The target is an HD/PDEase domain-containing protein from Weaselvirus: MFNTFTKCLELAVLAHKGQIDKIGIDYINHPIAVASKTMERTNKEEVHIAAILHDVVEDTVFSIEVLRQLGVPEYSLEIIKLLTKTKGEPNIEYYRRIREHEDAKLVKIADIEHNTSKWRIDLLDDPELKERLLGKYSYAMKALNFEVE

The starting design is an 89-residue minibinder: NKKEELVKKLIEVSRELAEKIKSGEIKSSSEAIREFAKMLSKELDEGSEDYQSILALFKIFLFLVINRGMDLEEALEVFDRYFKHVLKV

Folding the sequences together gives this model.
Amino acid sequence: MFNTFTKCLELAVLAHKGQIDKIGIDYINHPIAVASKTMERTNKEEVHIAAILHDVVEDTVFSIEVLRQLGVPEYSLEIIKLLTKTKGEPNIEYYRRIREHEDAKLVKIADIEHNTSKWRIDLLDDPELKERLLGKYSYAMKALNFEVE
Amino acid sequence: NKKEELVKKLIEVSRELAEKIKSGEIKSSSEAIREFAKMLSKELDEGSEDYQSILALFKIFLFLVINRGMDLEEALEVFDRYFKHVLKV
């Protein structure tokens, strides 16, 4: 039964096994960092569970329904679903629905903060990729706080 | 080997710091995090991915034990595995 943070951390490690991020490190370190940052802002375990699992549906074979069958709390699944961009969804609509959900917004802000950490950005050696990612995350942070065009 | 000894040290310091918070010798989780970071900087480069990942794991460990009331020995058992995972032990 995957209804506690420590069980969901174990699940995330399993689901992300063998995945590598854009700077060539073990992908699981990203969800770990996002969960750590989220814990600084809220005490809600279901939000921490959403943070550690936030990319599982997008980046692995695990679906929302499989996570539900494993016992992941429904509120955590609600947040994960909000954070999972659907095919063809405009960025403005994606960030709007996250902005309107306080707990999903906390997780998304933590996600962006980890992705824009100076030590990670400095490891990127492609200047065009670096500029594109920084622009993307700058837009995302603005869109999470304000209505954008 | 060197990385196995580091994991043992991470567990020893994690236990010590959690116990000091519970006893009141350390007044806050922020103080414990600073102490852990000082110890860690002697073992790993502060700019490295390993340093940042281990520090994030310690913050989670401390939150679970102090703020969520997870049993200390249970938490140490769990985080021994994740420290080993990050350090590829």
């Amino acid at each position: 039964m995957f209804n506690t943070f420590t069980k969901c951390l174990e699940l995330a490690v399993l689901a992300h096994k063998g995945q590598i991020d854009k700077i060539g490190i073990d992908y699981i370190n990203h969800p770990i960092a996002v969960a750590s940052k989220t814990m600084e802002r809220t005490n809600k375990e279901e939000v921490h569970i959403a943070a550690i699992l936030h990319d599982v549906v997008e980046d692995t074979v695990f679906s929302i329904e499989v996570l539900r069958q494993l016992g992941v709390p429904e509120y955590s699944l609600e947040i994960i679903k909000l954070l999972t961009k659907t095919k063809g969804e405009p960025n403005i609509e994606y960030y709007r629905r996250i902005r309107e959900h306080e707990d999903a917004k906390l997780v998304k802000i933590a996600d962006i903060e980890h992705n824009t950490s100076k030590w990670r950005i400095d490891l990127l050696d492609d200047p065009e990729l670096k500029e594109r990612l920084l622009g993307k995350y700058s837009y995302a942070m603005k869109a999470l706080n304000f209505e954008v065009e | 080997n060197k990385k196995e000894e580091l994991v043992k040290k991470l567990i020893e310091v994690s236990r010590e710091l959690a116990e000091k918070i519970k006893s009141g010798e350390i007044k806050s989780s922020s103080e414990a995090i600073r102490e852990f970071a000082k110890m860690l900087s002697k073992e790993l480069d502060e700019g490295s991915e390993d340093y940042q990942s281990i520090l994030a794991l310690f913050k989670i460990f401390l939150f679970l034990v102090i703020n969520r009331g997870m049993d200390l020995e249970e938490a140490l058992e769990v985080f021994d595995r994740y420290f080993k995972h990050v350090l590829k032990v």

The site is a mostly helical surface, with the target's Phe5, Leu9, Ile32 and Met39 supplying hydrophobic patches and Asn29, Glu45 and His48 offering polar partners. The binder meets it mainly through helices 3 and 4. All structures and effects on binding here are computed, and none has been tested experimentally. Each design makes one substitution in the binder and is compared with the parent, the best design so far.

Would you estimate that Arg68Gly improves, impairs, or maintains binding?

Prediction: It likely impairs binding severely. In the parent, Arg68 on helix 3 forms a salt bridge with the target's Glu45 and a hydrogen bond with His48. Glycine can make neither and may also loosen the helix. The variant cannot be placed on the target with confidence, so arginine stays.

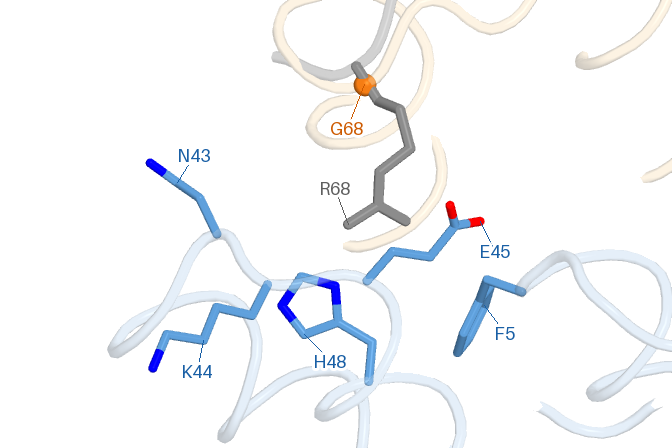
Arg68Gly, laid onto the parent's pose near Glu45 and His48, with the old side chain in gray, the new in orange and target residues in blue. Dashes in these pictures mark polar contacts in a single prediction; the description keeps to bonds found in a majority of the models.

How would you describe the impact of Asp50Ala on binding?

Prediction: Positive, most likely. Neither residue at this helix 3 position keeps steady contact with the target, so contacts do not explain the gain. Alanine generally suits helices better than aspartate and may help the binder hold its shape. This design becomes the parent.

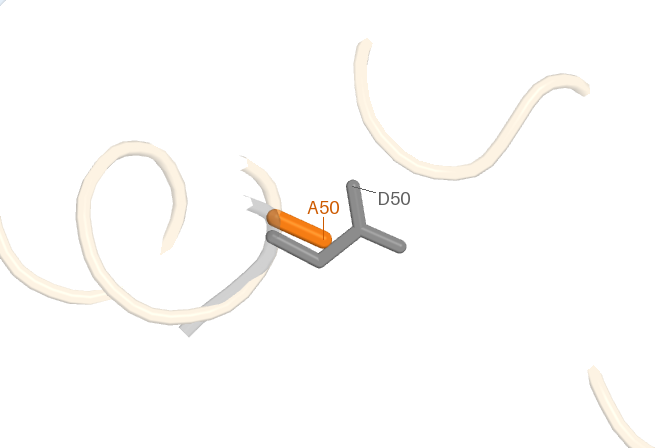
Asp50Ala, with no target residue close enough to be drawn.

Can I order Glu49Leu without worrying about losing binding?

Prediction: No, binding is expected to drop. Glu49, on helix 3, rests against the target's Ile25 and Trp119 and hydrogen bonds to Asn29. Leucine touches all three without the hydrogen bond, though one comparison cannot establish that as the cause. The parent keeps glutamate.

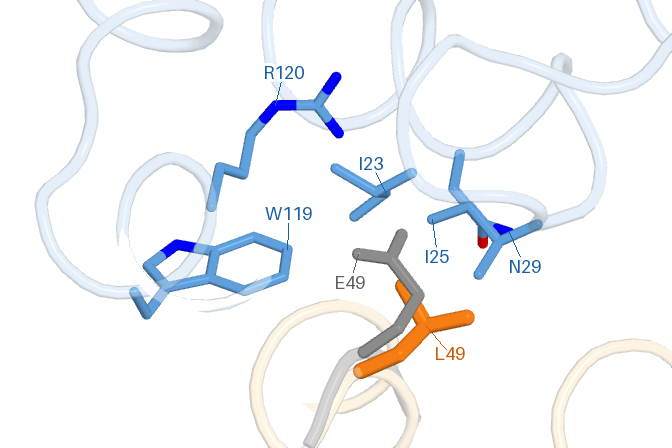
Glu49Leu beside the target's Ile25, Asn29 and Trp119.

Is Tyr82Met likely to improve, impair, or maintain binding?

Prediction: It likely improves binding. Tyr82, on helix 4, lies against the target's Leu9 and Val13, and methionine keeps both while adding Glu10. Nearby, the binder's Val78 meets Thr6, Arg81 forms a salt bridge with Glu10, and His85 reaches Val13, although Lys59 loses its salt bridge to the target's Glu40. A slimmer, flexible side chain may let helix 4 settle more closely. The new parent is Asp50Ala+Tyr82Met.

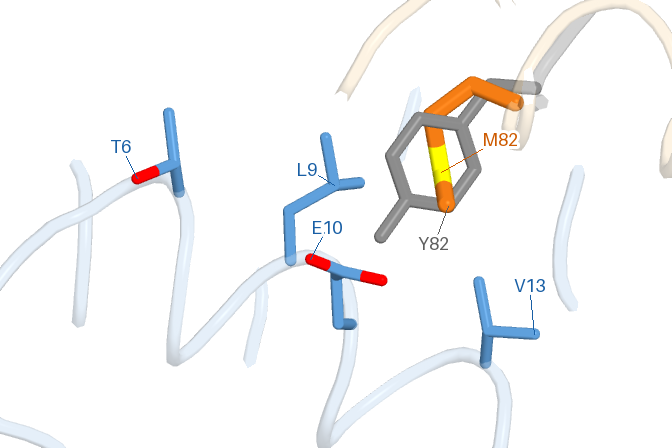
Tyr82Met among the target's Thr6, Leu9, Glu10 and Val13.

What impact would you expect Phe79Leu to have on binding?

Prediction: Negligible, most likely. Phe79, on helix 4, only grazes the target's Leu9. The smaller leucine has no lasting target contact, and the binder's Met82 loses touch with Glu10. Both contacts appear dispensable, but with nothing gained, the parent stands.

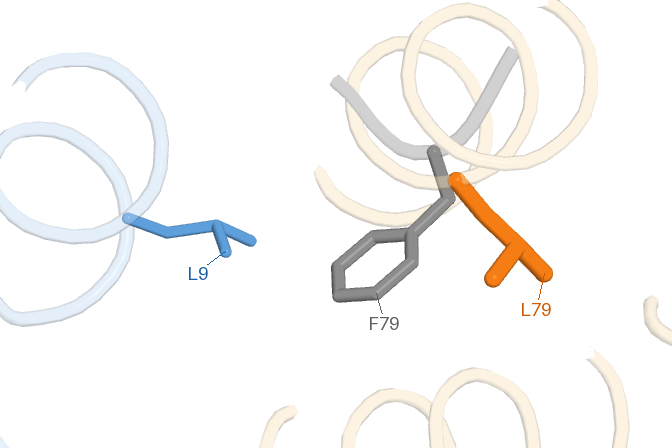
Phe79Leu near the target's Leu9.

Can I order Arg68Trp and expect to keep binding?

Prediction: No, binding likely drops sharply. Tryptophan lies against the target's Asn43 and Glu45 but gives up the salt bridge to Glu45 and the hydrogen bond to His48. Bulk seems a poor replacement for a positive charge beside this acidic residue, and arginine is retained.

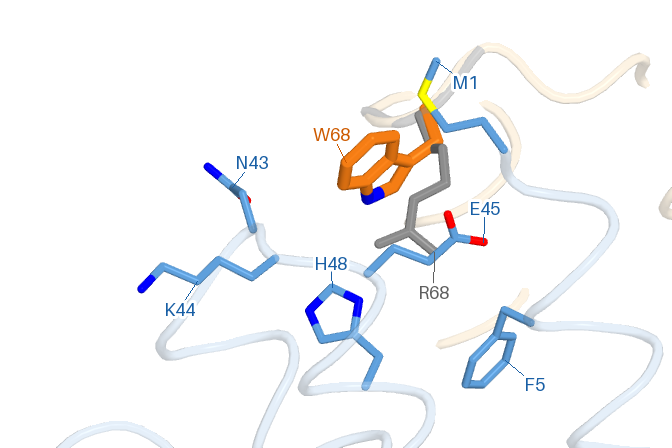
Arg68Trp with the target's Asn43, Glu45 and His48.

By your estimate, does Leu64Gln improve, impair, or maintain binding?

Prediction: It likely maintains binding. Leu64, on helix 3, touches the target's Phe5, and glutamine preserves that contact while also reaching Thr6. Its methylene groups may cover the ring well enough to make a polar tip tolerable. The parent is unchanged.

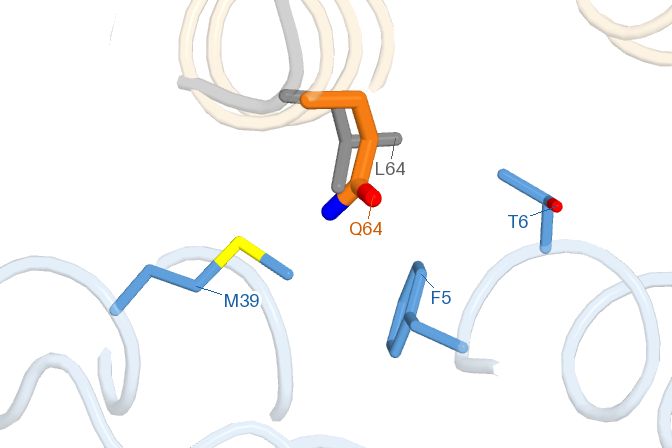
Leu64Gln beside the target's Phe5 and Thr6.

How would you describe the effect of Ile60Tyr on binding?

Prediction: Strongly negative, most likely. Ile60, on helix 3, nestles among the target's Phe5, Ile32, Ser36 and Met39. Tyrosine keeps Phe5 and Met39 and hydrogen bonds to His48, but loses Ile32 and Ser36.

The disturbance spreads along the binder: Glu49 loses its hydrogen bond to Asn29, Leu64 leaves Phe5, and Arg68 trades its bond to His48 for one to the backbone of Asn43. The ring probably fits this pocket poorly and shifts the helix. Isoleucine stays.

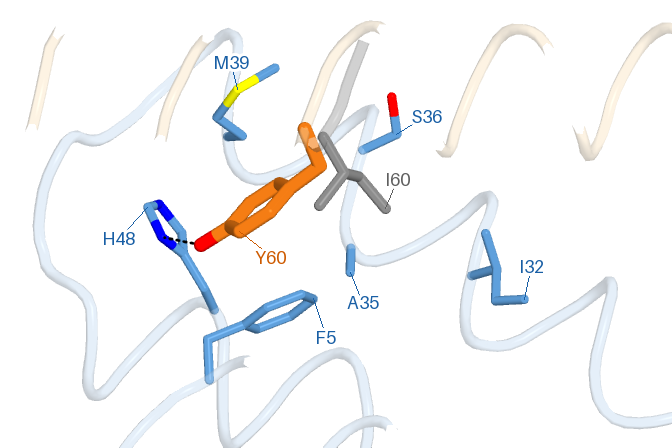
Ile60Tyr among the target's Phe5, Ile32, Ser36, Met39 and His48.

Could I order Glu49Thr without fear of losing binding?

Prediction: Yes, binding is expected to hold steady. The shorter threonine still touches the target's Ile25 and Trp119 but loses Asn29 altogether. The hydrogen bond therefore looks optional in this parent, which weakens it as an explanation for the leucine result. Threonine is not adopted.

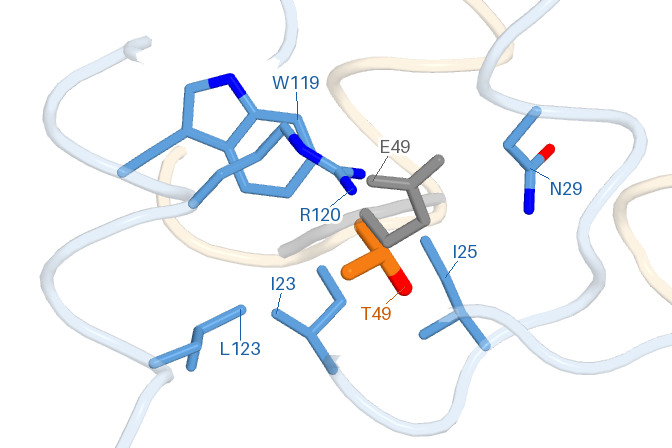
Glu49Thr near the target's Ile25, Asn29 and Trp119.

Would you expect Val86Thr to improve, impair, or maintain binding?

Prediction: It likely maintains binding. Val86, on helix 4, just brushes the target's Asn29. Threonine has a similar shape, with a hydroxyl in place of a methyl, and finds no stable partner on the target. So marginal a contact seems to matter little, and valine remains.

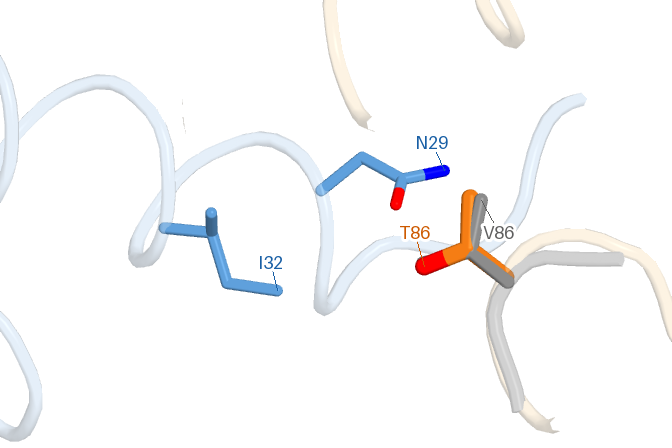
Val86Thr near the target's Asn29 and Ile32.

What is the impact of Ile60Leu on binding?

Prediction: Very negative, most likely. Leucine keeps the target's Phe5, Ser36 and Met39, but exchanges Ile32 for Ala35. It matches isoleucine in size and hydrophobicity while branching one carbon farther from the backbone, so the pocket appears to select for shape. Tyrosine also lost Ile32, which suggests that this contact matters. The parent keeps Ile60.

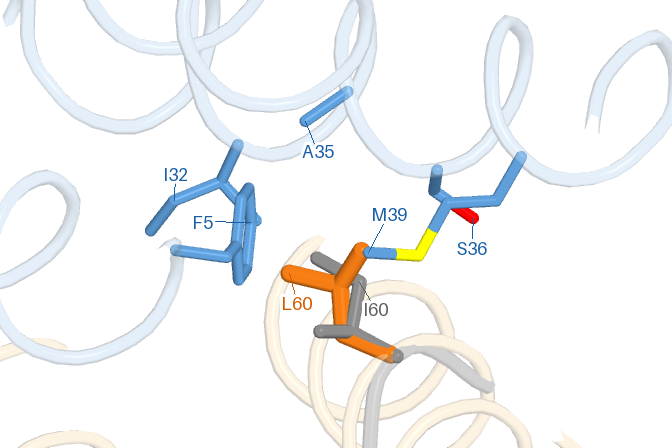
Ile60Leu among the target's Phe5, Ile32, Ala35, Ser36 and Met39.

Can I order Glu49Ile without putting binding at risk?

Prediction: Yes, binding should be about the same in the model. Of glutamate's partners on the target, isoleucine keeps Ile25 and lets go of Asn29 and Trp119. A hydrophobic residue can apparently serve here, even with reduced contact, but it gives no reason to change the parent.

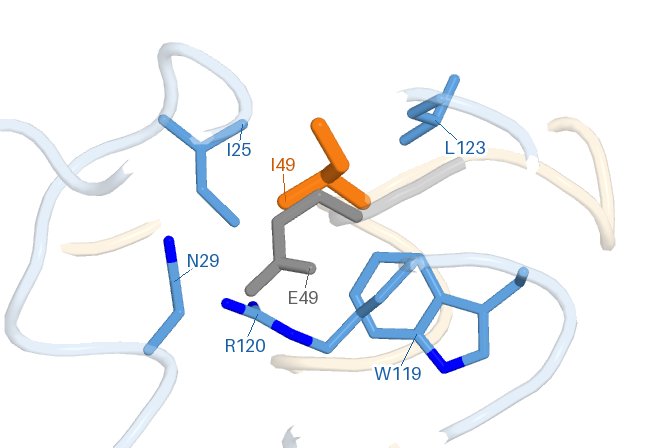
Glu49Ile beside the target's Ile25, Asn29 and Trp119.

Do you estimate that His85Glu improves, impairs, or maintains binding?

Prediction: It likely maintains binding. Histidine and glutamate at this helix 4 position both rest on the target's Val13. The contact probably needs only some side-chain surface, without requiring a ring or a particular charge. Histidine is kept.

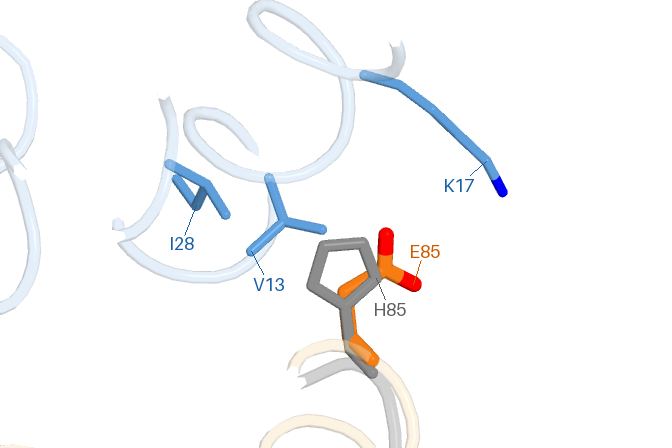
His85Glu with the target's Val13, Lys17 and Ile28.

How would you rate the impact of Arg68Tyr on binding?

Prediction: Strongly negative, most likely. Tyrosine touches the target's Phe2 and His48, and the binder's Ser53 gains contact with Asn29. However, the salt bridge to Glu45 and the hydrogen bond to His48 both disappear. As with tryptophan, aromatic packing does not seem to repay their loss, so Arg68 stays.

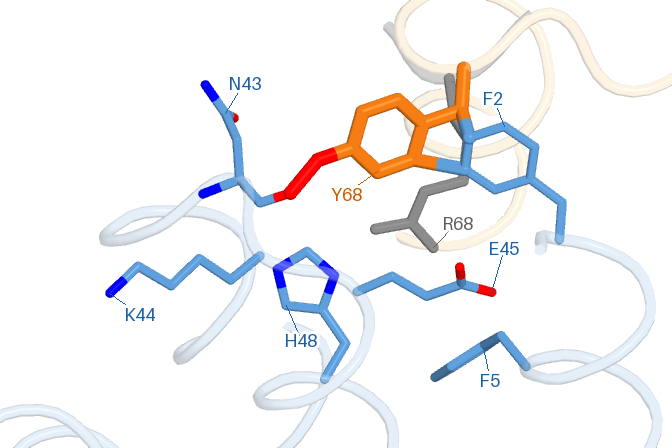
Arg68Tyr near the target's Phe2, Glu45 and His48.

Can I order Glu49Tyr without worrying that binding will suffer?

Prediction: Yes, binding is expected to hold. Tyrosine lies against the target's Ile25 and Asn29, giving up the Trp119 contact and the hydrogen bond. This spot beside a target loop seems roomy enough for a ring, but does not reward one. The parent stands.

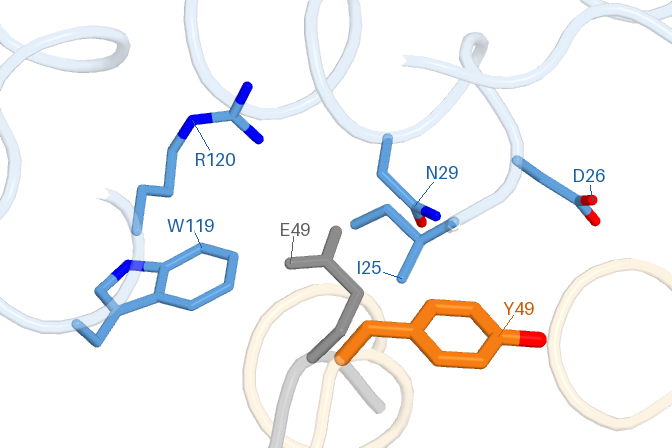
Glu49Tyr beside the target's Ile25, Asp26, Asn29 and Trp119.

Will Glu49Gln improve, impair, or maintain binding, in your estimate?

Prediction: It likely maintains binding. Glutamine keeps glutamate's length and its contacts with the target's Ile25, Asn29 and Trp119, without the charge or the hydrogen bond. Leucine touched the same residues yet fared worse, in an earlier parent, and the contacts leave that difference unexplained. Glutamate remains.

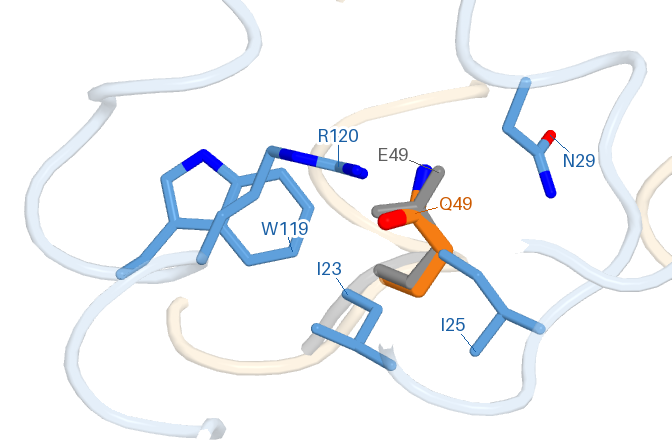
Glu49Gln with the target's Ile25, Asn29 and Trp119.

How would you describe the impact of Ala56Ser on binding?

Prediction: Negligible, most likely. Ala56, on helix 3, makes only glancing contact with the target's Ile32, Ala33 and Ser36, as does serine. The added hydroxyl finds no target partner, and a new hydrogen bond from the binder's Glu49 to the backbone of Asp26 brings no evident benefit. Alanine is retained.

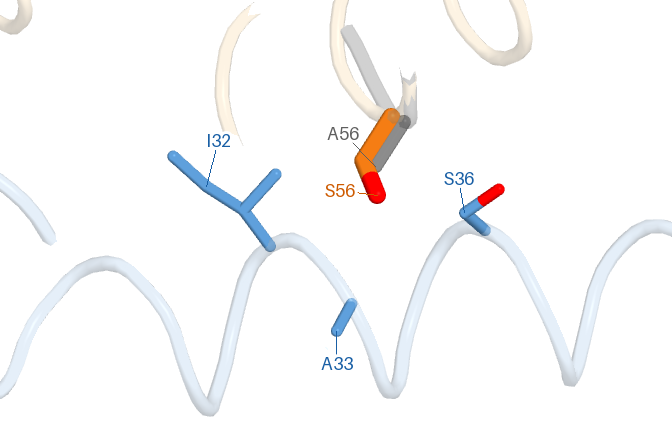
Ala56Ser facing the target's Ile32, Ala33 and Ser36.

Could I order Ala56Trp and still count on binding?

Prediction: Yes, modeled binding holds steady. The large ring makes fuller contact with the target's Ile32, Ala33 and Ser36 and extends to Lys37. Meanwhile the binder's Glu49 leaves Asn29 and hydrogen bonds to the backbone of Asp26. There seems to be room for bulk, but with no net gain, the parent is unchanged.

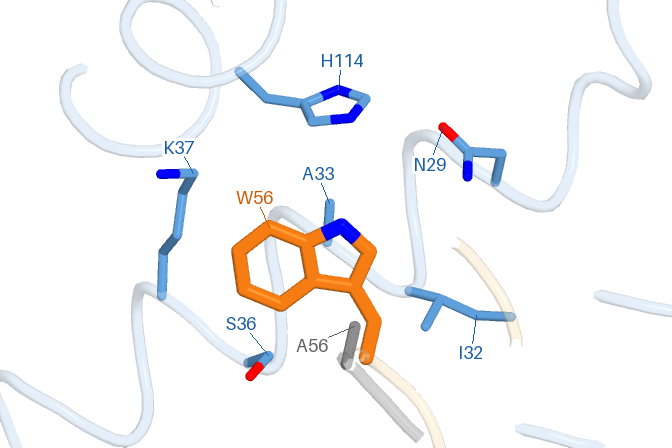
Ala56Trp against the target's Ile32, Ala33, Ser36 and Lys37.

Is Ala56Phe likely to improve, impair, or maintain binding?

Prediction: It likely maintains binding. Phenylalanine covers the target's Ala33, Ser36 and Lys37 but not Ile32, while the binder's Ser53 picks up Asn29. Covering this partly polar surface apparently earns little, and the substitution is not carried forward.

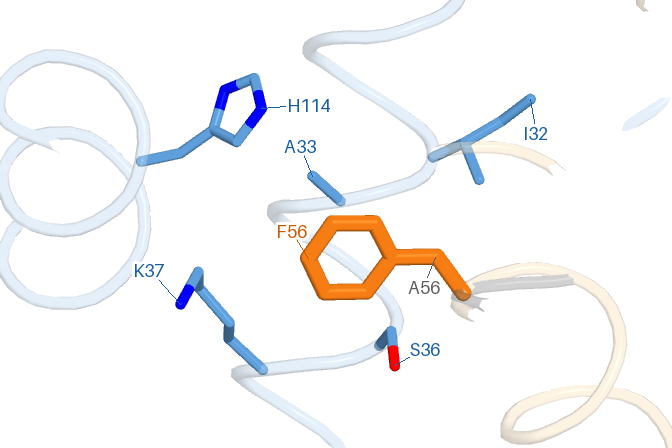
Ala56Phe near the target's Ala33, Ser36 and Lys37.

The best design overall is Asp50Ala+Tyr82Met, which has a confidently modeled interface and is predicted to bind far better than the starting design: NKKEELVKKLIEVSRELAEKIKSGEIKSSSEAIREFAKMLSKELDEGSEAYQSILALFKIFLFLVINRGMDLEEALEVFDRMFKHVLKV

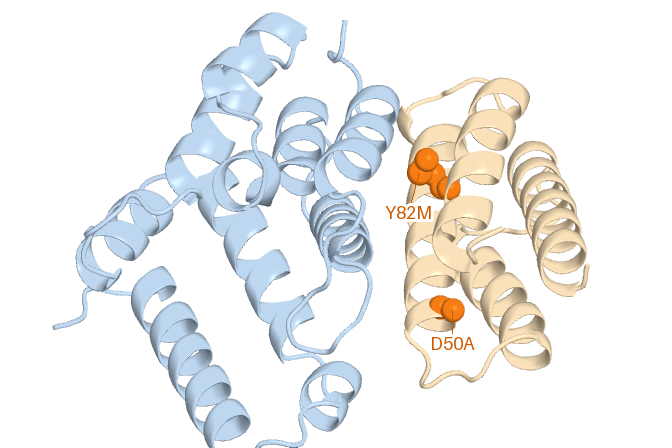
The final complex, with the target in pale blue, the binder in pale orange and the side chains of Ala50 and Met82 as orange spheres.

For this target, the predictions favor two anchors on the binder's helix 3. Position 60 calls for isoleucine, fitted among the target's Phe5, Ile32, Ser36 and Met39. Position 68 calls for arginine, long and positively charged, to engage Glu45 and His48. Binder residues Gln52, Leu57, Phe63 and Met70 also line the interface, but they are never varied, so their preferences are unknown.

On helix 4, the models prefer flexible, hydrophobic methionine to tyrosine at position 82, against the target's Leu9, Glu10 and Val13, with the binder's Val78, Arg81 and His85 making contact alongside it. Away from direct contact, they prefer alanine to aspartate at position 50. Position 56 accepts small and aromatic residues alike, position 49 accepts varied chemistry, and positions 64, 79, 85 and 86 each tolerate the one alternative tried, all without predicted gain.

The predictions argue against glycine or aromatic rings at position 68, tyrosine or even the closely related leucine at position 60, and, less strongly, leucine at position 49. Extra contact alone is no reason to expect better binding, especially when it costs the fit or the charge pairing of an anchor.